The starting design is an antibody Fv that sits against a DUF4325 domain-containing protein from Pseudomonadota.

Target: MKSLIEINISKQFSREPAGRFPTDGPFCGEIFRKEFLIPALAQGERVVVILDGTEGYGSSFLDESFGGLVRNEGFNSEELHRRITIVSQEDESLSEEVWDYVDTAKPRAK

Starting design: VH: EVQLVESGGGLVQPGGSLRLSCAASGFDLDGHTISWVRQAPGKGLEWVASINPYNGRTDYADSVKGRFTISADTSKNTAYLQMNSLRAEDTAVYYCARPSFFSVALALWGQGTLVTVSS VL: DIQMTQSPSSLSASVGDRVTITCRASQDIIFLLAWYQQKPGKAPKLLIYSADQLESGVPSRFSGSGSGTDFTLTISSLQPEDFATYYCQQYWDTPYTFGQGTKVEIK

Residues are numbered sequentially along each chain, not by an antibody scheme. The heavy-chain CDR-H2 loop lies along target residues S10 to R15 and reaches the target's F27 and F36. CDR-H3 rests on target I5, E6 and the helix around P39. The light chain covers target strand residues L4, E6, V48 and I50 and extends to D52 and Q89. All structures and binding effects here come from computation rather than measurement.

## Light-chain Y91L

With light-chain Y91L in place, the binder is predicted to fall far short of the starting design. In CDR-L3, Y91 packs against target E6 and hydrogen bonds to it, while its backbone bonds to target K11. With leucine, the complex has no reliable modelled arrangement. Leucine lacks both ring and hydroxyl, so it is probably a poor partner for a glutamate. The starting design remains the working design.

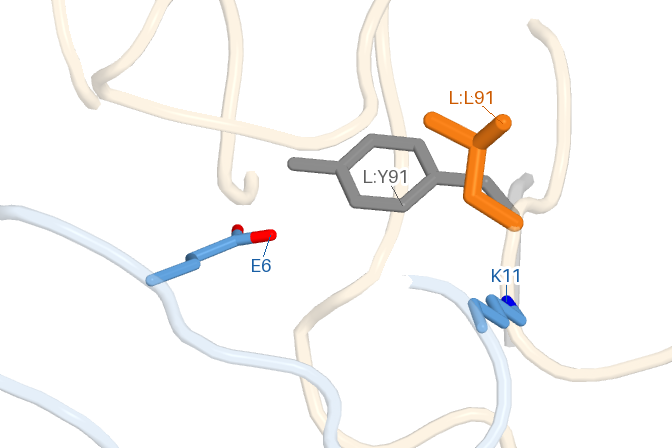
Light-chain Y91L near target E6 and K11, with the old side chain gray, the new one orange and target residues blue. Each close-up shows one of several predicted models, with close polar atoms joined by dashes; the text goes by what most predictions agree on, which may be fewer bonds.

## Heavy-chain R57N

Compared with the working design, the binder carrying heavy-chain R57N shows a gain in predicted affinity. R57, in CDR-H2, bonds to the backbone of target S10 and packs on K11, but it also brings a positive charge close to target R15. Neutral asparagine gives up those contacts and rests against R15 instead. Relief of repulsion plausibly outweighs the losses, which include the light-chain E55 salt bridge to target K2 and the light-chain Y91 backbone bond. R57N joins the working design.

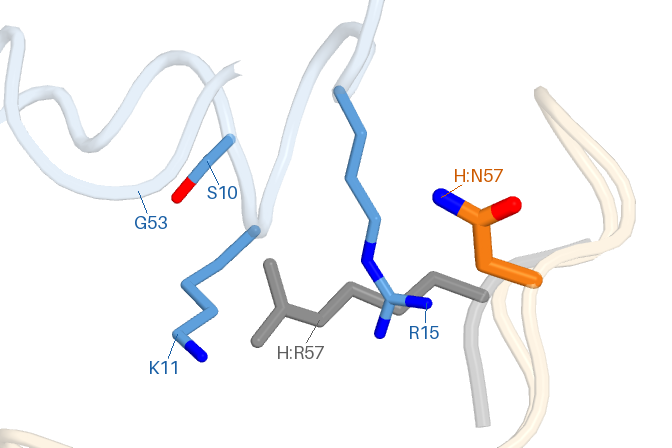
Heavy-chain R57N beside target S10, K11 and R15.

## Light-chain L32F, Q53M and W92S

Light-chain L32F, Q53M and W92S together make what is likely a far poorer binder. The original residues pack on target I50, L4 and D52, respectively, and the variant cannot be placed on the target with confidence. Trading tryptophan for serine removes a broad packing surface, though any of the changes could be responsible. None is kept.

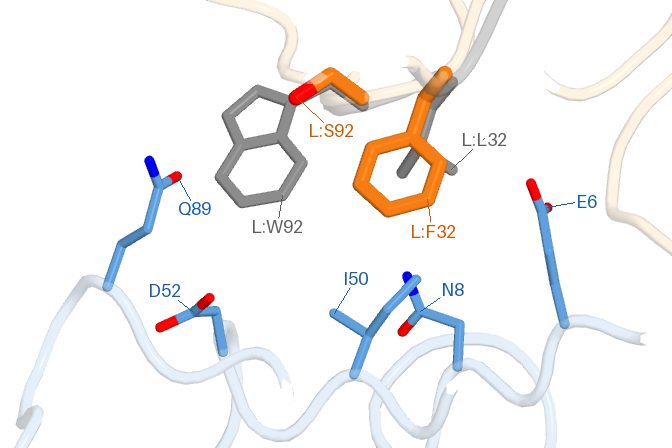
Light-chain L32F and W92S with target E6, N8, I50, D52 and Q89.

## Light-chain Y49V

For light-chain Y49V, the computed verdict is detrimental. Y49 is a framework residue, yet it hydrogen bonds to the backbone of target L4. Valine is short and has no hydroxyl, and it only grazes target K2 and E6. Nearby, light-chain S56 loses a hydrogen bond it makes to target K2 in the working design. New contacts, including one from light-chain Q53 to target S3, apparently do not compensate, so Y49 stays.

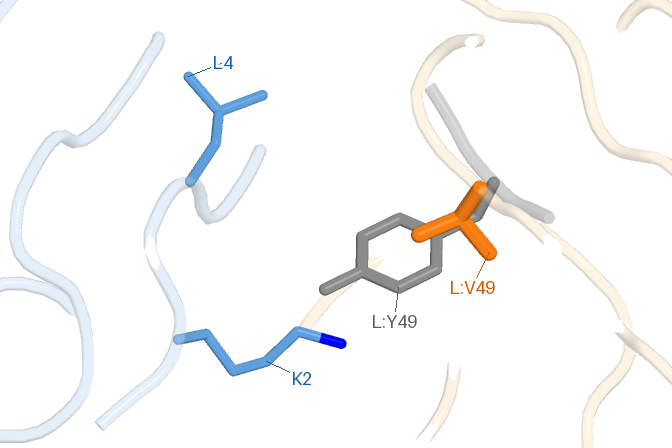
Light-chain Y49V next to target K2 and L4.

## Heavy-chain F101L and S103N, light-chain L32F

Combining heavy-chain F101L and S103N with light-chain L32F weakens predicted binding. In CDR-H3, F101 lies across target I5, P39, A40 and Q43, whereas leucine just brushes Q43. Heavy-chain F102 picks up the helix contacts but leaves target K2, as does light-chain S56. Meanwhile, N103 bonds to the target E6 backbone, and F32 reaches target E6 and V87 as well as I50. Added contacts evidently need not mean a better fit. The cause is not isolated, and the variant is dropped.

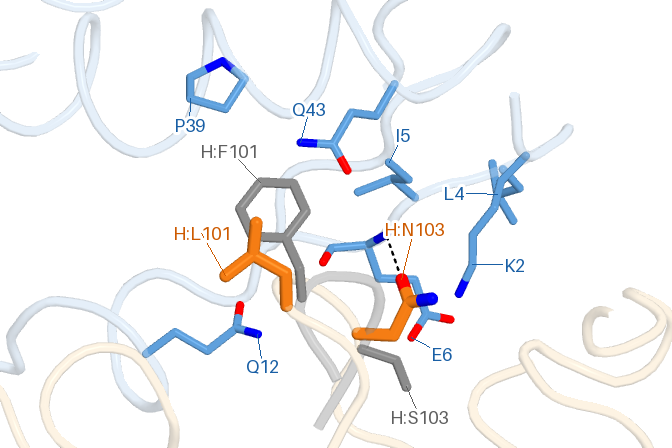
Heavy-chain F101L and S103N among target I5, E6, P39 and Q43.

## Light-chain S50Y

With light-chain S50Y, the modelled binder underperforms the working design by a wide margin. S50, in CDR-L2, hydrogen bonds to target E6, and no dependable complex emerges with tyrosine. Both residues have a hydroxyl, but tyrosine holds it at the far end of a bulky ring, which probably cannot fit so close to the strand. Serine is retained.

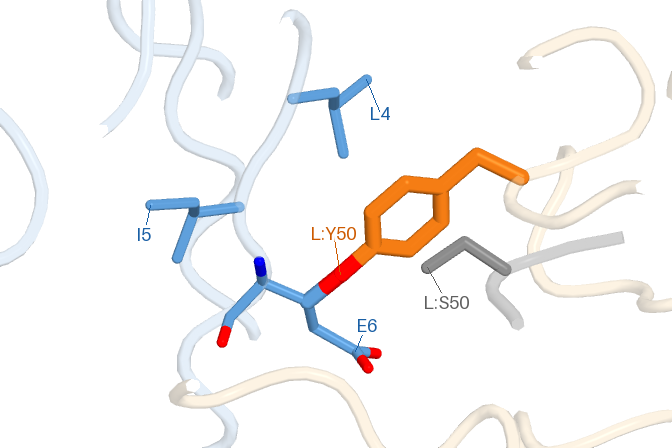
Light-chain S50Y alongside target L4, I5 and E6.

## Heavy-chain Y54F, light-chain L32I and Y91T

The binder carrying heavy-chain Y54F with light-chain L32I and Y91T shows a loss of predicted affinity. F54 still packs on target F13 and F27 but lacks the hydroxyl that bonds to target E35 in the working design. I32 keeps target I50 and adds E6, while the short T91 loses its hydrogen bond to E6 and hardly reaches it. Either missing bond could contribute, and the Y91L result makes position 91 a reasonable suspect. The working design is unchanged.

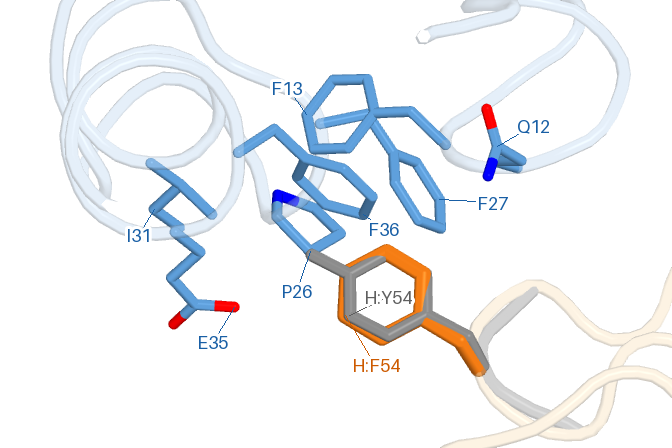
Heavy-chain Y54F with target F13, F27, E35 and F36.

## Heavy-chain S103P, light-chain S56K and Y91K

Heavy-chain S103P with light-chain S56K and Y91K is expected to bind far more poorly. S103 and Y91 both contact target E6, and S56 bonds to target K2. The variant has no trustworthy pose, so the reasons are conjecture: proline may distort CDR-H3, K56 may repel K2, and K91 removes the tyrosine ring. All are discarded.

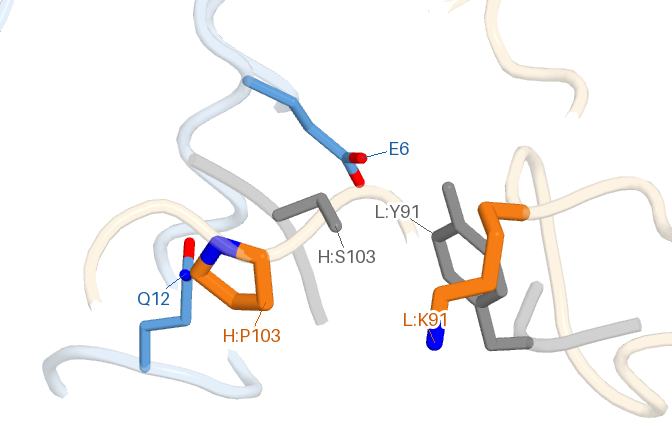
Heavy-chain S103P and light-chain Y91K near target E6 and Q12.

## Heavy-chain N55T and D59E, light-chain S56E

Heavy-chain N55T and D59E with light-chain S56E come out as detrimental to predicted binding. T55 keeps its packing on target F27 but loses the asparagine's bond to the F13 backbone, and heavy-chain Y54 lets go of target F13 and E35. E59 preserves the salt bridge that D59 makes with target R15. E56 might seem a natural partner for target K2, yet it makes only glancing contact where serine forms a hydrogen bond. The loosening of CDR-H2 is one possible cause, and nothing is carried forward.

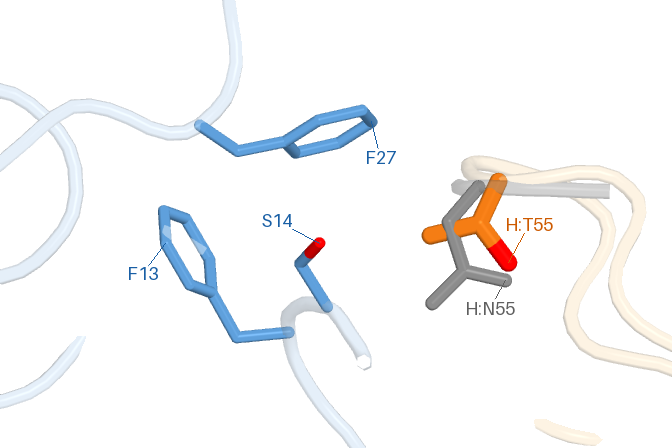
Heavy-chain N55T beside target F13, S14 and F27.

## Heavy-chain F101P

Heavy-chain F101P leaves predicted binding about as it is. This is surprising, since F101 packs on target I5, P39, A40 and Q43, and proline keeps no steady contact. The ring may contribute less than its footprint suggests, which also cautions against blaming F101L for the earlier loss. With no gain, F101 stays.

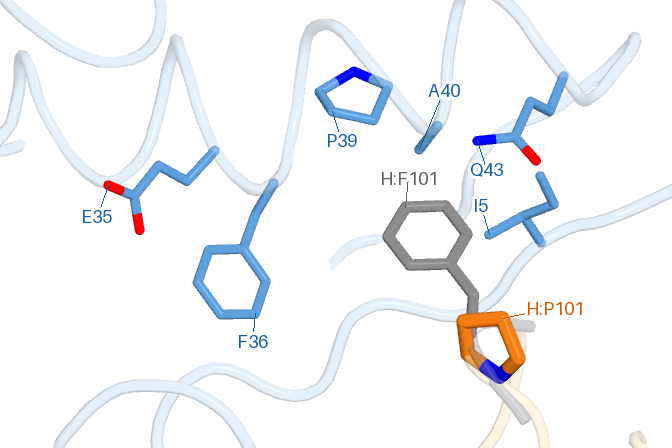
Heavy-chain F101P with target I5, P39, A40 and Q43.

## Heavy-chain F102Q

With heavy-chain F102Q in place, the binder is predicted to roughly match the working design. Glutamine loses the packing on target K2 but still lies against I5 and keeps the backbone-to-backbone hydrogen bond with E6. That bond needs no particular side chain, which may explain the tolerance. Elsewhere, light-chain Q53 gains a bond to target S3 as light-chain S56 loses its own to K2. The change is not adopted.

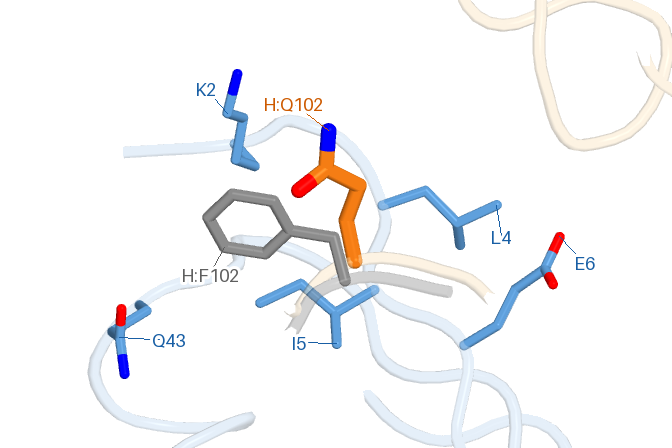
Heavy-chain F102Q along target K2, I5 and E6.

## Heavy-chain G31R and P99S, light-chain I30V

The binder carrying heavy-chain G31R and P99S with light-chain I30V gains predicted affinity over the working design. Neither heavy-chain position touches the target steadily, before or after, and V30 packs on target Q89 just as isoleucine does. Heavy-chain F101 even loses contact with target I5. The contacts do not explain the gain, although replacing a glycine and a proline could alter loop shape. All three changes enter the working design, with none credited alone.

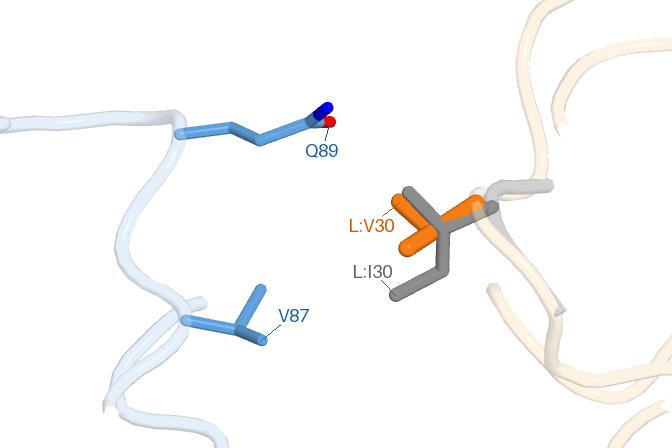
Light-chain I30V near target V87 and Q89.

## Heavy-chain N52I, Y54F and N55D

Heavy-chain N52I, Y54F and N55D together give what is likely a poorer binder. N52 hydrogen bonds to the backbone of target K11 and Q12, against which isoleucine can only pack. F54 loses target E35 and F27. D55 trades the bond to the target F13 backbone for bonds to S14 and the R15 backbone, and heavy-chain T33 gains one to the K11 backbone. The original CDR-H2 network seems the better fit, and it is kept.

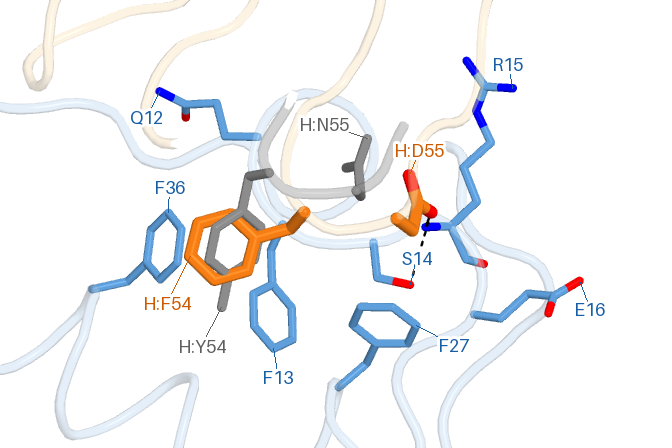
Heavy-chain Y54F and N55D among target F13, S14, R15, F27 and F36.

## Heavy-chain F101L, S103L and V104L

For heavy-chain F101L, S103L and V104L, the computed effect is negligible. F101 now only skims the target, whereas L101 packs on target F36 and bonds to Q12 through its backbone. L104 spreads from target Q12 onto N8 and K11, but L103 largely withdraws from E6. Gains and losses may cancel, or this loop may simply be permissive. The working design stands.

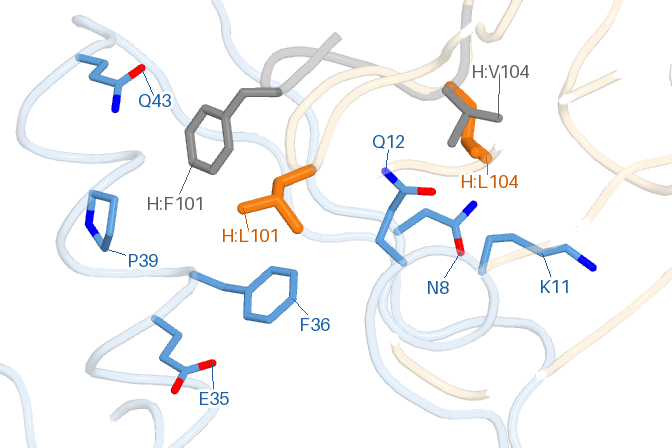
Heavy-chain F101L and V104L with target N8, K11, Q12 and F36.

## Light-chain Y91R

Light-chain Y91R greatly weakens predicted binding. Arginine could in principle pair with target E6, but it makes no lasting target contact, so the tyrosine's packing and hydrogen bond both vanish. Every variant replacing Y91 fares worse, suggesting that a precisely placed ring and hydroxyl matter more here than opposite charge. Y91 stays.

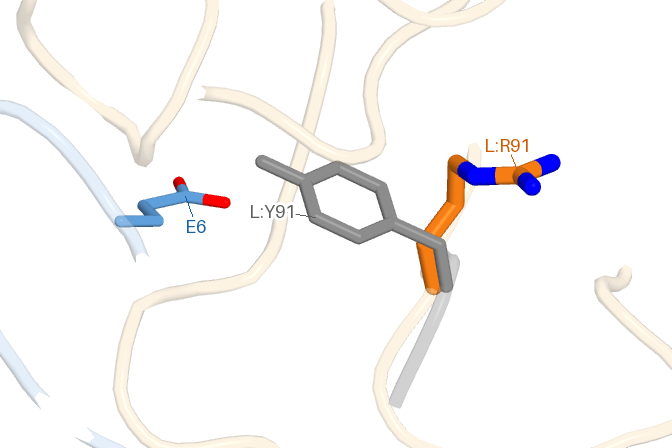
Light-chain Y91R next to target E6.

## What the target wants

The best design carries heavy-chain G31R, R57N and P99S and light-chain I30V. It is predicted to bind far better than the starting design, with a confidently modelled interface.

Final design: VH: EVQLVESGGGLVQPGGSLRLSCAASGFDLDRHTISWVRQAPGKGLEWVASINPYNGNTDYADSVKGRFTISADTSKNTAYLQMNSLRAEDTAVYYCARSSFFSVALALWGQGTLVTVSS VL: DIQMTQSPSSLSASVGDRVTITCRASQDIVFLLAWYQQKPGKAPKLLIYSADQLESGVPSRFSGSGSGTDFTLTISSLQPEDFATYYCQQYWDTPYTFGQGTKVEIK

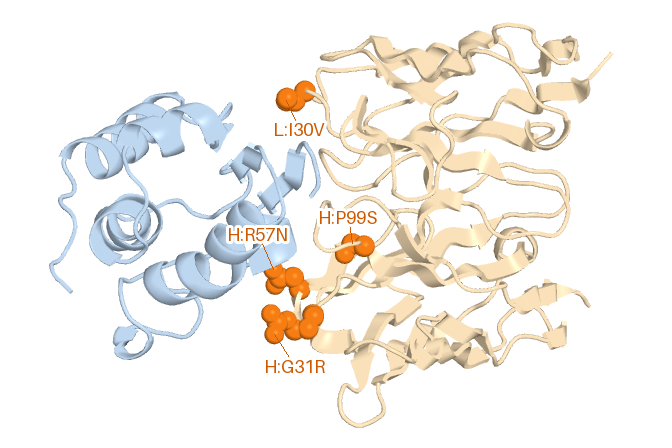
The whole final complex, with the target pale blue, the binder pale orange and side chains that differ from the start as orange spheres.

The predictions favor well-placed hydrogen bonds to the target's first strand: tyrosine at light-chain 91 and a small serine at light-chain 50 for E6, and tyrosine at light-chain 49 for the L4 backbone. Avoid bulk at 50, and aliphatic or positively charged replacements at 91.

Beside target R15, they favor neutral asparagine over arginine at heavy-chain 57, with heavy-chain D59 supplying the opposite charge. They also support keeping heavy-chain N52, Y54 and N55 against the target backbone and aromatic patch, and light-chain L32 and W92 for packing, though these are changed only in combinations. CDR-H3 appears more forgiving: neither phenylalanine at heavy-chain 101 or 102 is individually required, and extra leucine contacts there bring no predicted gain.